# Designing a minibinder against Cas2

The target was the CRISPR-associated endoribonuclease Cas2 from Methylococcaceae.

Target sequence: MTRLWLITYDISDDDDRKKAHDILKNYGKRVQYSVFECHLSDNGLSMLRDRLLDEIDSADSLRWYPLCTWCSATVFFQGLGLPPEDEAFFLQ

Starting binder: GKEEKIRERIAVILYDFVKDFREYKKKMSEEKIKELYKKFIELLKKHGFPVEVESPRNLIVPIDPDQVEKLIKVKDELRKVLKELVKQ

Folding the sequences together gives this model.
């Protein structure tokens, strides 16, 4: 099962930004500068996050925007098997 | 279709967030940048967008496409915060 994600990135280094772009192309399509639209399964999401985080430094950022109707944090993440809001927020 | 137009509008707003953060962060100390991220999260929550923050580098924010007008409000308020933080 897959879900639609919009993913944005702010990466300062040109080489790192190109690597992130090349990785994202395997999972979806660019719809704006530094914005990708990706259809991801739970496994696909986990793999993509790990690969992208390996390519960025502490000053860079990724933002993950799953698109869903009638979202609430509790209902949404229960359906994905992800930890509750409090655990997800503090796993860093 | 209508759904595609809404997705395009959301993507533009998300691009605006990236652009504004990139432009304004250049003018800020690390302390101000931390405050910016905190304020951004507060604005998202204020307008009904759940925020799952796993790290400063990796933020998850579910978006209901039917609430795009609220996302525009976040964008507008964020620009005010950016200008205030840079003035300091």
């Amino acid at each position: 099962m897959t879900r639609l994600w919009l993913i944005t990135y702010d990466i300062s280094d040109d080489d790192d930004r190109k690597k992130a772009h090349d990785i994202l192309k395997n999972y979806g399509k660019r719809v704006q500068y530094s914005v990708f639209e990706c259809h991801l399964s739970d496994n696909g999401l986990s793999m993509l996050r790990d690969r992208l985080l390996d390519e960025i430094d502490s000053a860079d950022s990724l933002r993950w925007y799953p698109l869903c109707t009638w979202c609430s944090a509790t209902v949404f993440f229960q359906g994905l098997g992800l930890p509750p809001e409090d655990e997800a927020f503090f796993l860093q | 279709g209508k759904e595609e137009k809404i997705r395009e509008r959301i993507a533009v707003i998300l691009y605006d967030f990236v652009k504004d953060f990139r432009e304004y962060k250049k003018k800020m100390s690390e302390e101000k940048i931390k405050e910016l991220y905190k304020k951004f999260i507060e604005l998202l929550k204020k307008h009904g967008f759940p925020v799952e923050v796993e790290s400063p580098r990796n933020l998850i924010v579910p978006i209901d496409p039917d609430q795009v007008e609220k996302l525009i409000k976040v964008k507008d308020e964020l620009r005010k915060v950016l200008k205030e933080l840079v003035k300091q």

All structures and binding outcomes here were predicted computationally, and none was measured.

## The first helix and the pairing strand

The first mutant, V12T, changed a valine in the binder's first helix that grazed target Q32. Taken on its own, it appeared to strongly disfavor predicted binding relative to the starting design, the initial reference. No reliable pose emerged, and so slight a contact hardly explained the loss.

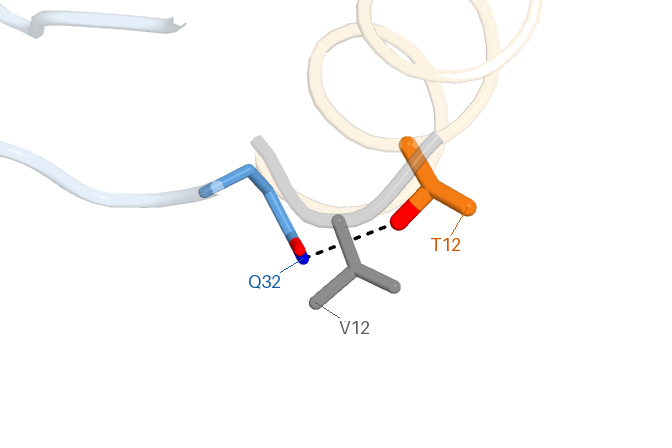
V12T beside target Q32, with the old side chain gray, the new one orange and target residues blue. Dashes in these pictures mark polar contacts in a single prediction; the text goes by what most predictions agree on, which may be fewer bonds.

L59I/I60T/K80E centered on the binder's second strand, where L59 paired its backbone with target L62 and W64, and I60 rested on target W5 and W64. Binder K80 had no lasting partner. Given these mutations, the binder was expected to bind far worse. Without a credible complex, none could be singled out.

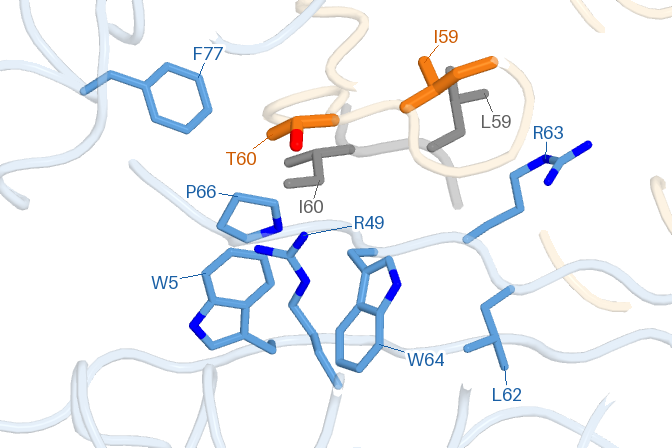
I60T and L59I on the reference pose, near target W5, L62 and W64.

V12L/R57Y/N58Q/I63W changed V12 again, along with three binder residues that made hydrogen bonds: R57 to the backbone of target L53 and I56, N58 to target W64, and I63, through its backbone, to target P66 and C68. The predicted effect on affinity was severely detrimental. The pose was unresolved, though aromatic bulk at both ends of the strand might have hindered pairing.

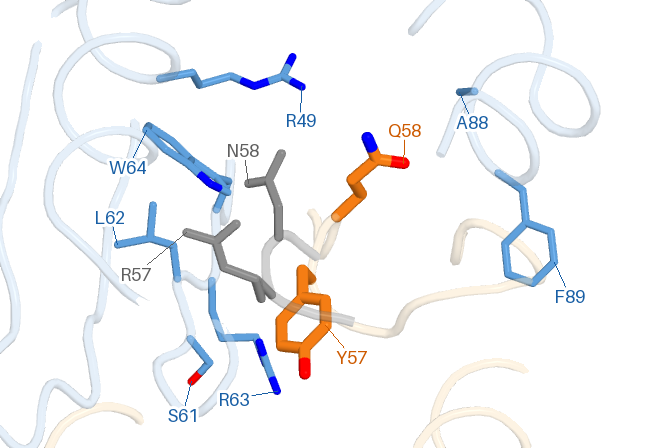
R57Y and N58Q on the reference pose, near target S61, L62 and W64.

L14E/Y15V/V18D/E54Q altered the helical face, where binder L14 touched target L6, T8 and Y65, Y15 met target Q32 and Y33, and V18 met target T8. Binder E54 formed a salt bridge with target R49. In this mutant, the modelled interaction was greatly weakened, plausibly because burying carboxylates is costly.

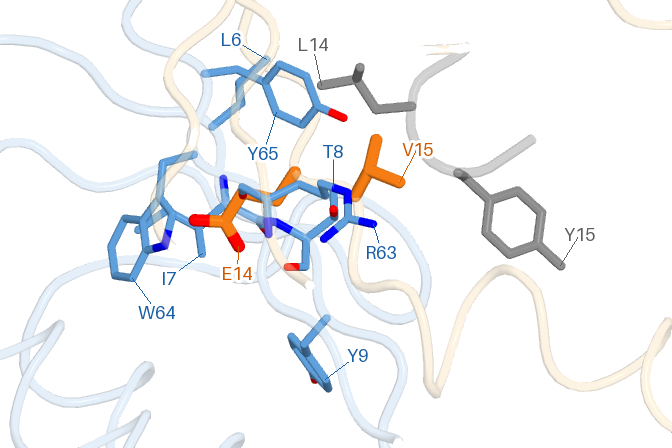
L14E and Y15V on the reference pose, near target L6, T8 and Y65.

R7N replaced an arginine that formed a salt bridge with target E37 and leaned on target L67. It appeared to impair predicted binding severely. The binder could not be placed reliably, and the short, neutral asparagine presumably reproduced neither contact.

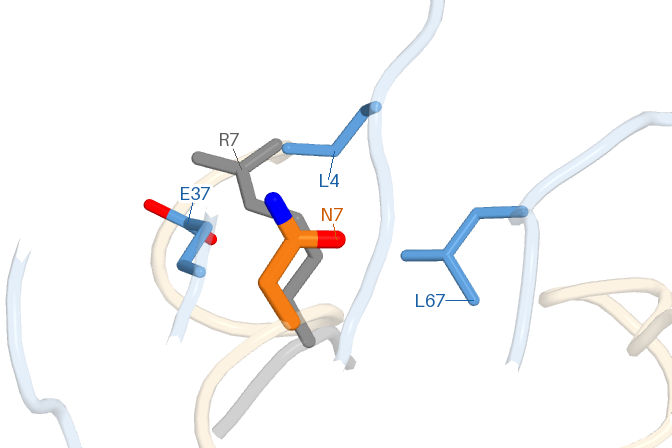
R7N on the reference pose, near target L4, E37 and L67.

A11V/L14V/R57S changed an alanine close to target L6, V31, Q32 and V35, the leucine against target Y65, and the arginine bonded to the target's backbone. Taken together, these strongly disfavored computed binding. Crowding at binder position 11, or valine's poor fit to helices, could have contributed.

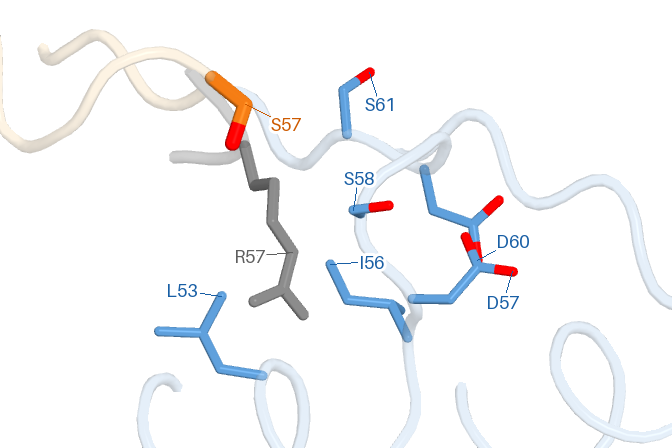
R57S on the reference pose, near target L53, I56 and D57.

K32Q/P56D/R57Y/L59V involved two binder positions without stable contacts, plus R57 and L59, both paired with the backbone of target L62. With these changes, the binder was predicted to bind far worse. No dependable pose showed why, although the entry to the strand may have been disturbed.

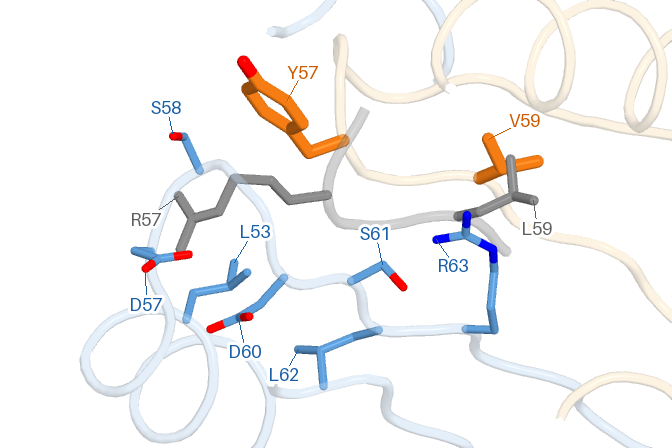
R57Y and L59V on the reference pose, near target D60, L62 and R63.

V12E returned to the valine beside target Q32. Its expected effect on affinity was strongly detrimental, and the pose was uncertain. Every replacement tried here had given up valine's small, nonpolar shape, suggesting that it mattered more than its contacts showed.

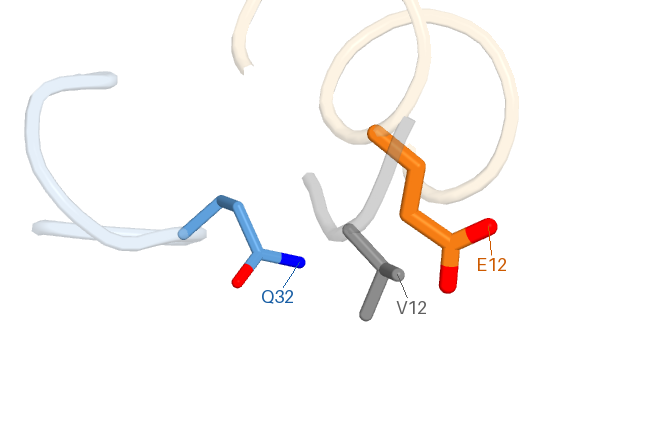
V12E beside target Q32.

## Around the target's R63 and W64

F21E/N58V/I60T replaced a phenylalanine with no persistent contact, the asparagine bonded to target W64, and the isoleucine on target W5 and W64. The predicted interaction was strengthened, and this mutant became the reference. Binder E21 formed a salt bridge with target R63, V58 brushed target L53, L62 and W64, and T60 kept both tryptophans while adding target P66. Binder Y37 also gained a hydrogen bond to the backbone of target D60. The new charge pair was an attractive explanation, but three things had changed at once.

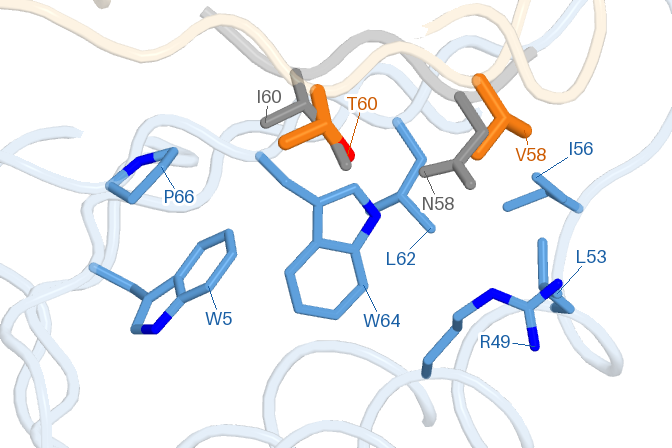
I60T and N58V among target W5, L53, W64 and P66.

E3M/Y15R/I63A/P65R changed binder Y15, against target Q32 and Y33, and I63, against target Y65 and L67. Binder P65 skimmed target C68, while E3 had no regular partner. The set appeared to impair modelled binding greatly. No pose was trustworthy, but alanine probably covered less of the hydrophobic patch than isoleucine had.

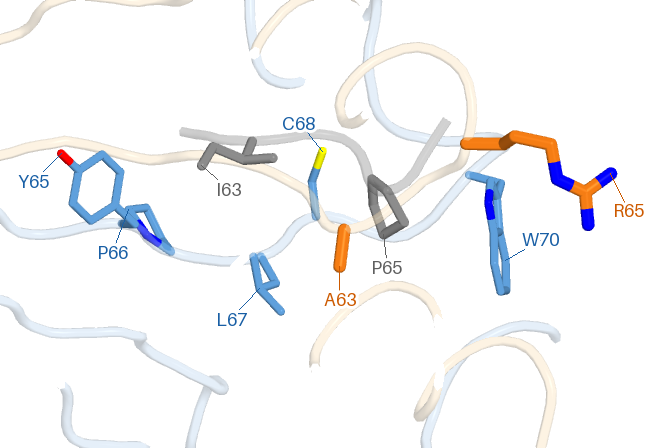
I63A and P65R on the reference pose, near target Y65, L67 and C68.

R7S/T60L/Q67W removed the arginine paired with target E37, the threonine on the target's tryptophans, and an unengaged glutamine. Together, these heavily disfavored predicted binding. Losing the arginine could have sufficed, judging by R7N.

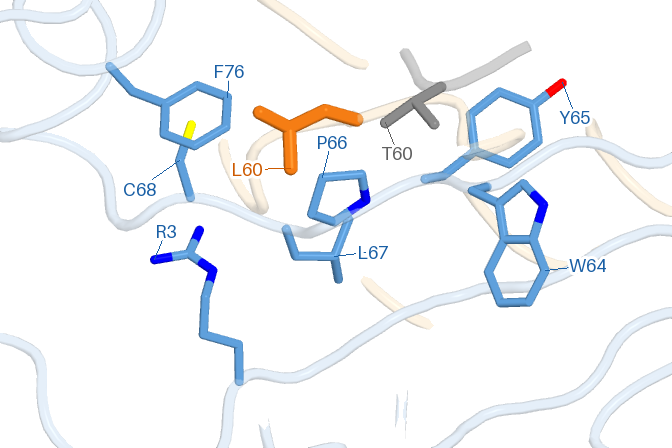
T60L on the reference pose, near target W64, Y65 and P66.

T60I restored isoleucine where threonine touched target W5, W64 and P66. Given this reversion alone, the binder was expected to bind far worse, and no convincing complex formed. In this background the site seemed to prefer the smaller, more polar threonine, though no hydrogen bond accounted for that.

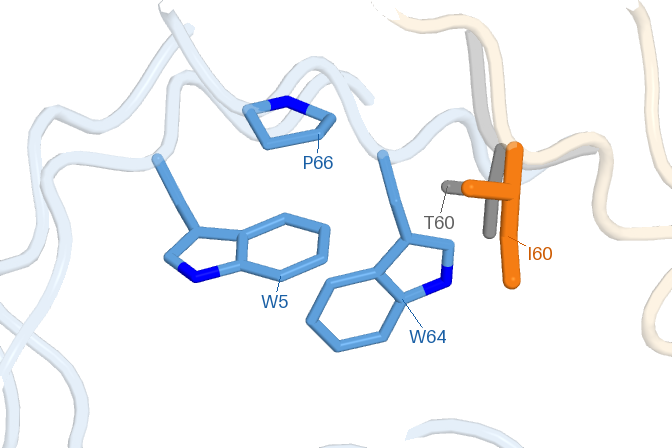
T60I on the reference pose, near target W5, W64 and P66.

P50L changed a binder loop proline lying against target F77. Essentially no effect on affinity was expected, and the reference stayed. The leucine met target A73 instead, while binder I33 and Y37 reached target A59 and binder R22 bonded to target S34. The loop apparently traded one peripheral contact for another.

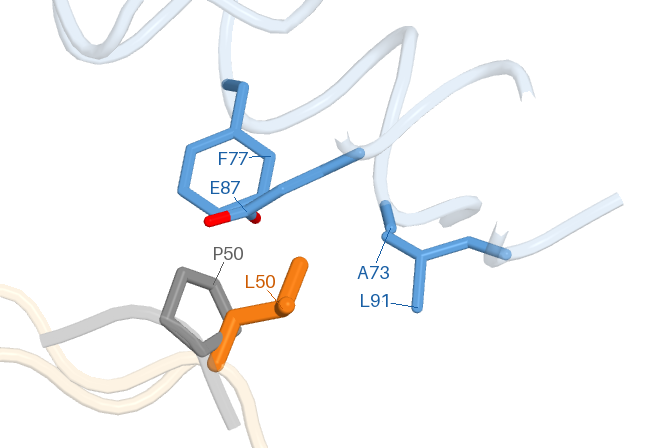
P50L near target A73 and F77.

E3D/R22Q/L59E/D64I altered the binder's unengaged E3, its R22 salt bridge to target D10, its strand-pairing L59, and D64, which lightly touched target C68, T69 and W70. In this mutant, the computed interaction was sharply weakened. Either the lost bridge or a charge within the strand could have been responsible.

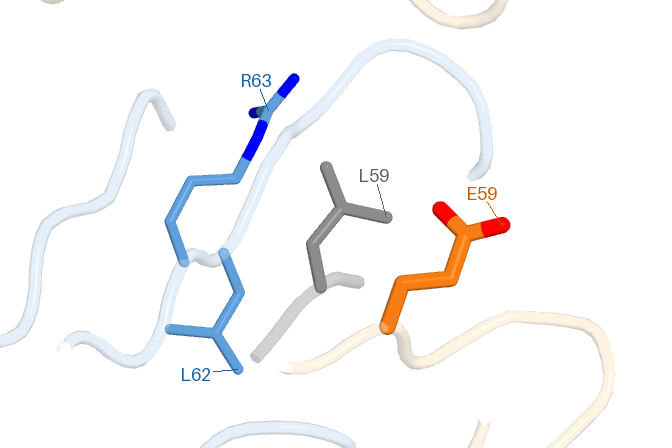
L59E on the reference pose, near target L62 and R63.

E21F reverted the glutamate paired with target R63. It appeared to impair predicted binding severely, leaving no reliable pose. This isolated binder E21 as important to the reference, most likely through its salt bridge.

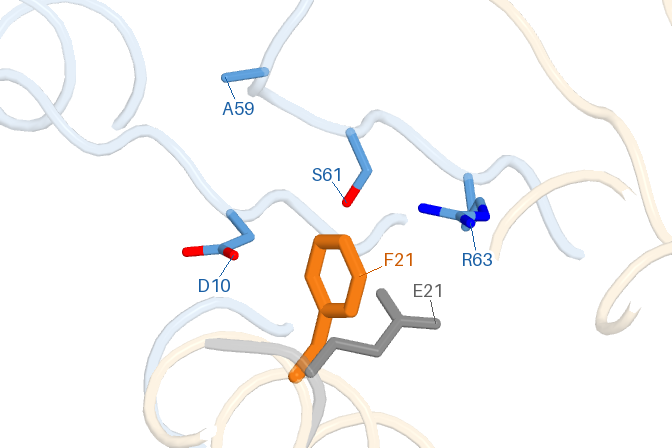
E21F on the reference pose, near target D10 and R63.

L59I changed only the leucine whose backbone paired with target L62 and W64. Taken on its own, it appeared to favor modelled binding, and it was carried into the reference. The isoleucine kept the pairing and added contact with target R63. Binder I33 and Y37 settled against target A59, and Y37 exchanged its hydrogen bond to target D60 for packing.

Beta-branched residues suit strands, which may have helped, although valine had not rescued an earlier combination. Both L59I and I60T had also been in the unfavorable mutant with K80E, so that loss probably reflected K80E or the different background.

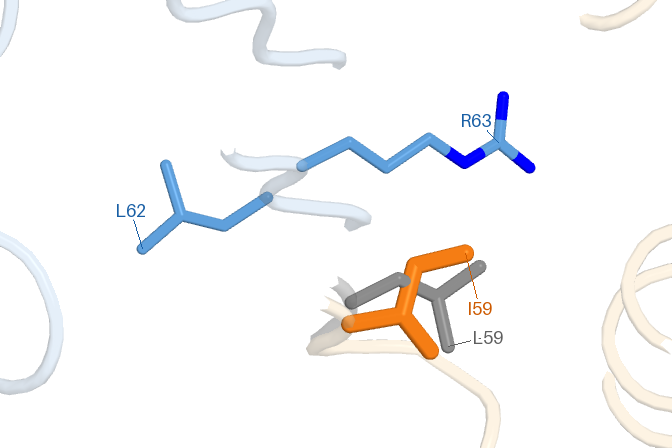
L59I beside target L62 and R63.

## The target's loops and the adjoining sheet

Y15G/Y37H/K38L/R57N replaced binder Y15, on target Q32 and Y33, and Y37, on target A59, D60 and S61. Binder R57 lay along the target's I56 to L62 stretch, and K38 had no consistent contact. Given all four, the binder was predicted to bind better, and this became the reference.

Binder N57 hydrogen-bonded to the backbone of target D57 and D60 and stayed paired with target L62. Binder H37 retained target A59, and L38 remained unengaged. G15 made only glancing contacts, but binder V18 and K19 now met target Y33 and V12 pressed on target Q32, while L14 lost target T8. Removing the ring at position 15 may have let the helix reseat, and asparagine may have fitted the loop better, but neither change was isolated.

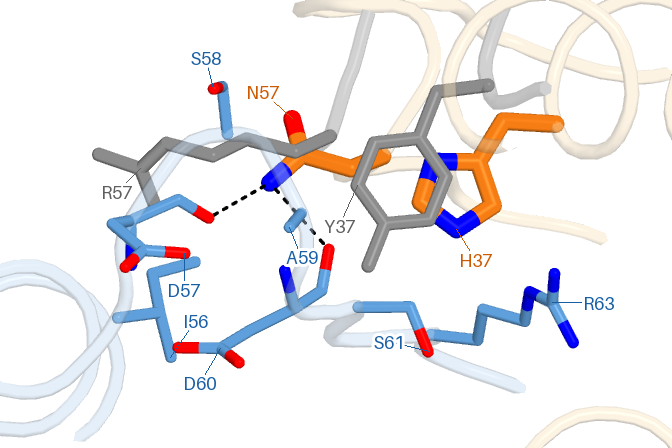
R57N and Y37H along target D57, S58, A59, D60 and S61.

P62S replaced the binder proline resting on target P66. Little effect on affinity was expected, and it was not kept. Serine scarcely reached that partner, and binder I63 lost its backbone bonds to target P66 and C68 and its contact with target L67. Binder L14 regained target T8. This end of the strand seemed to tolerate some loosening.

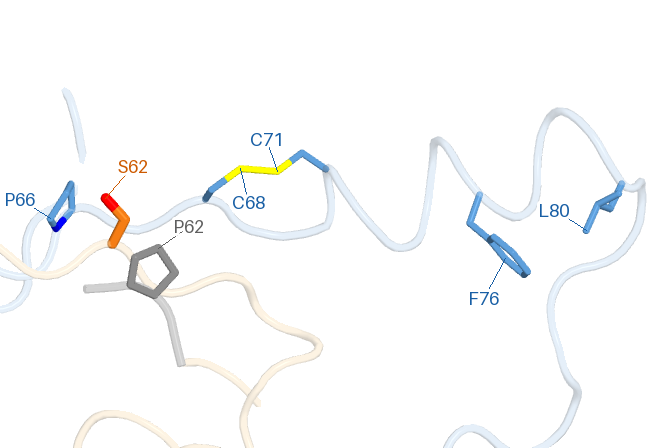
P62S near target P66 and C68.

V18H/E54K/V61E/P62V changed binder V18, against target T8, D10 and Y33, and E54, paired with target R49. Binder V61 and P62 sat on target Y65 and P66, respectively. In this mutant, the predicted interaction was greatly weakened, with no dependable pose. Lysine facing arginine, or polar groups in packed sites, were plausible causes.

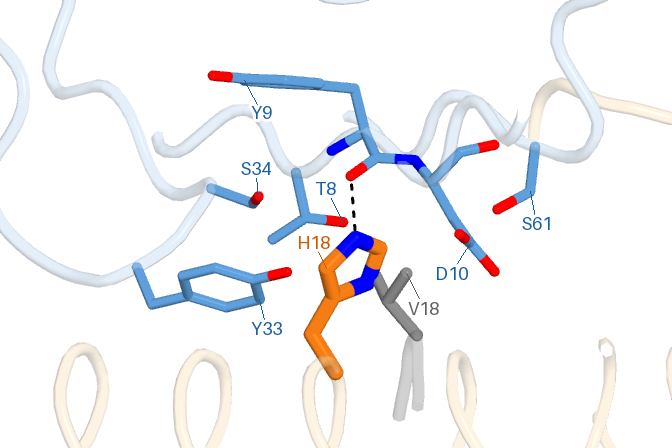
V18H on the reference pose, near target T8, D10 and Y33.

## The whole interface

The best design carried Y15G/F21E/Y37H/K38L/R57N/N58V/L59I/I60T. Its interface was confidently modelled, and it was predicted to bind far better than the start.

Final binder: GKEEKIRERIAVILGDFVKDEREYKKKMSEEKIKELHLKFIELLKKHGFPVEVESPNVITVPIDPDQVEKLIKVKDELRKVLKELVKQ

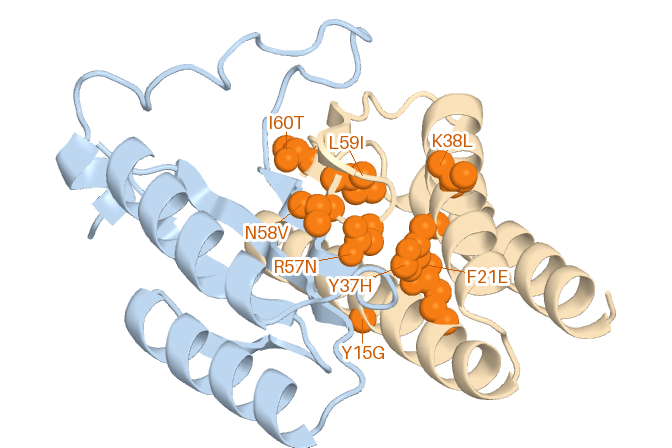
The final complex, with the target pale blue, the binder pale orange and the changed side chains as orange spheres.

The predictions favored a binder strand paired with the backbone of target L62 and W64. In the improved background, it did best with isoleucine at 59 and threonine at 60, while nonpolar V61 and I63 covered target Y65 and L67. Binder N57 appeared to suit the neighboring target loop, though it, like G15, was tested only in combination.

On the binder's first helix, they favored arginine at 7 opposite target E37, glutamate at 21 opposite target R63, and valine at 12, each supported by single mutations. Nonpolar L14 and V18 covered the surface around target L6 and T8. Binder positions 50 and 62 each tolerated a substitution.

The clearest things to avoid were losing the salt bridge at binder position 7 or 21, a polar residue at 12, and a larger aliphatic residue at 60. Combined mutations also argued, less directly, against charges at binder positions 14, 18, 59 and 61 and bulky aromatics at the strand's ends.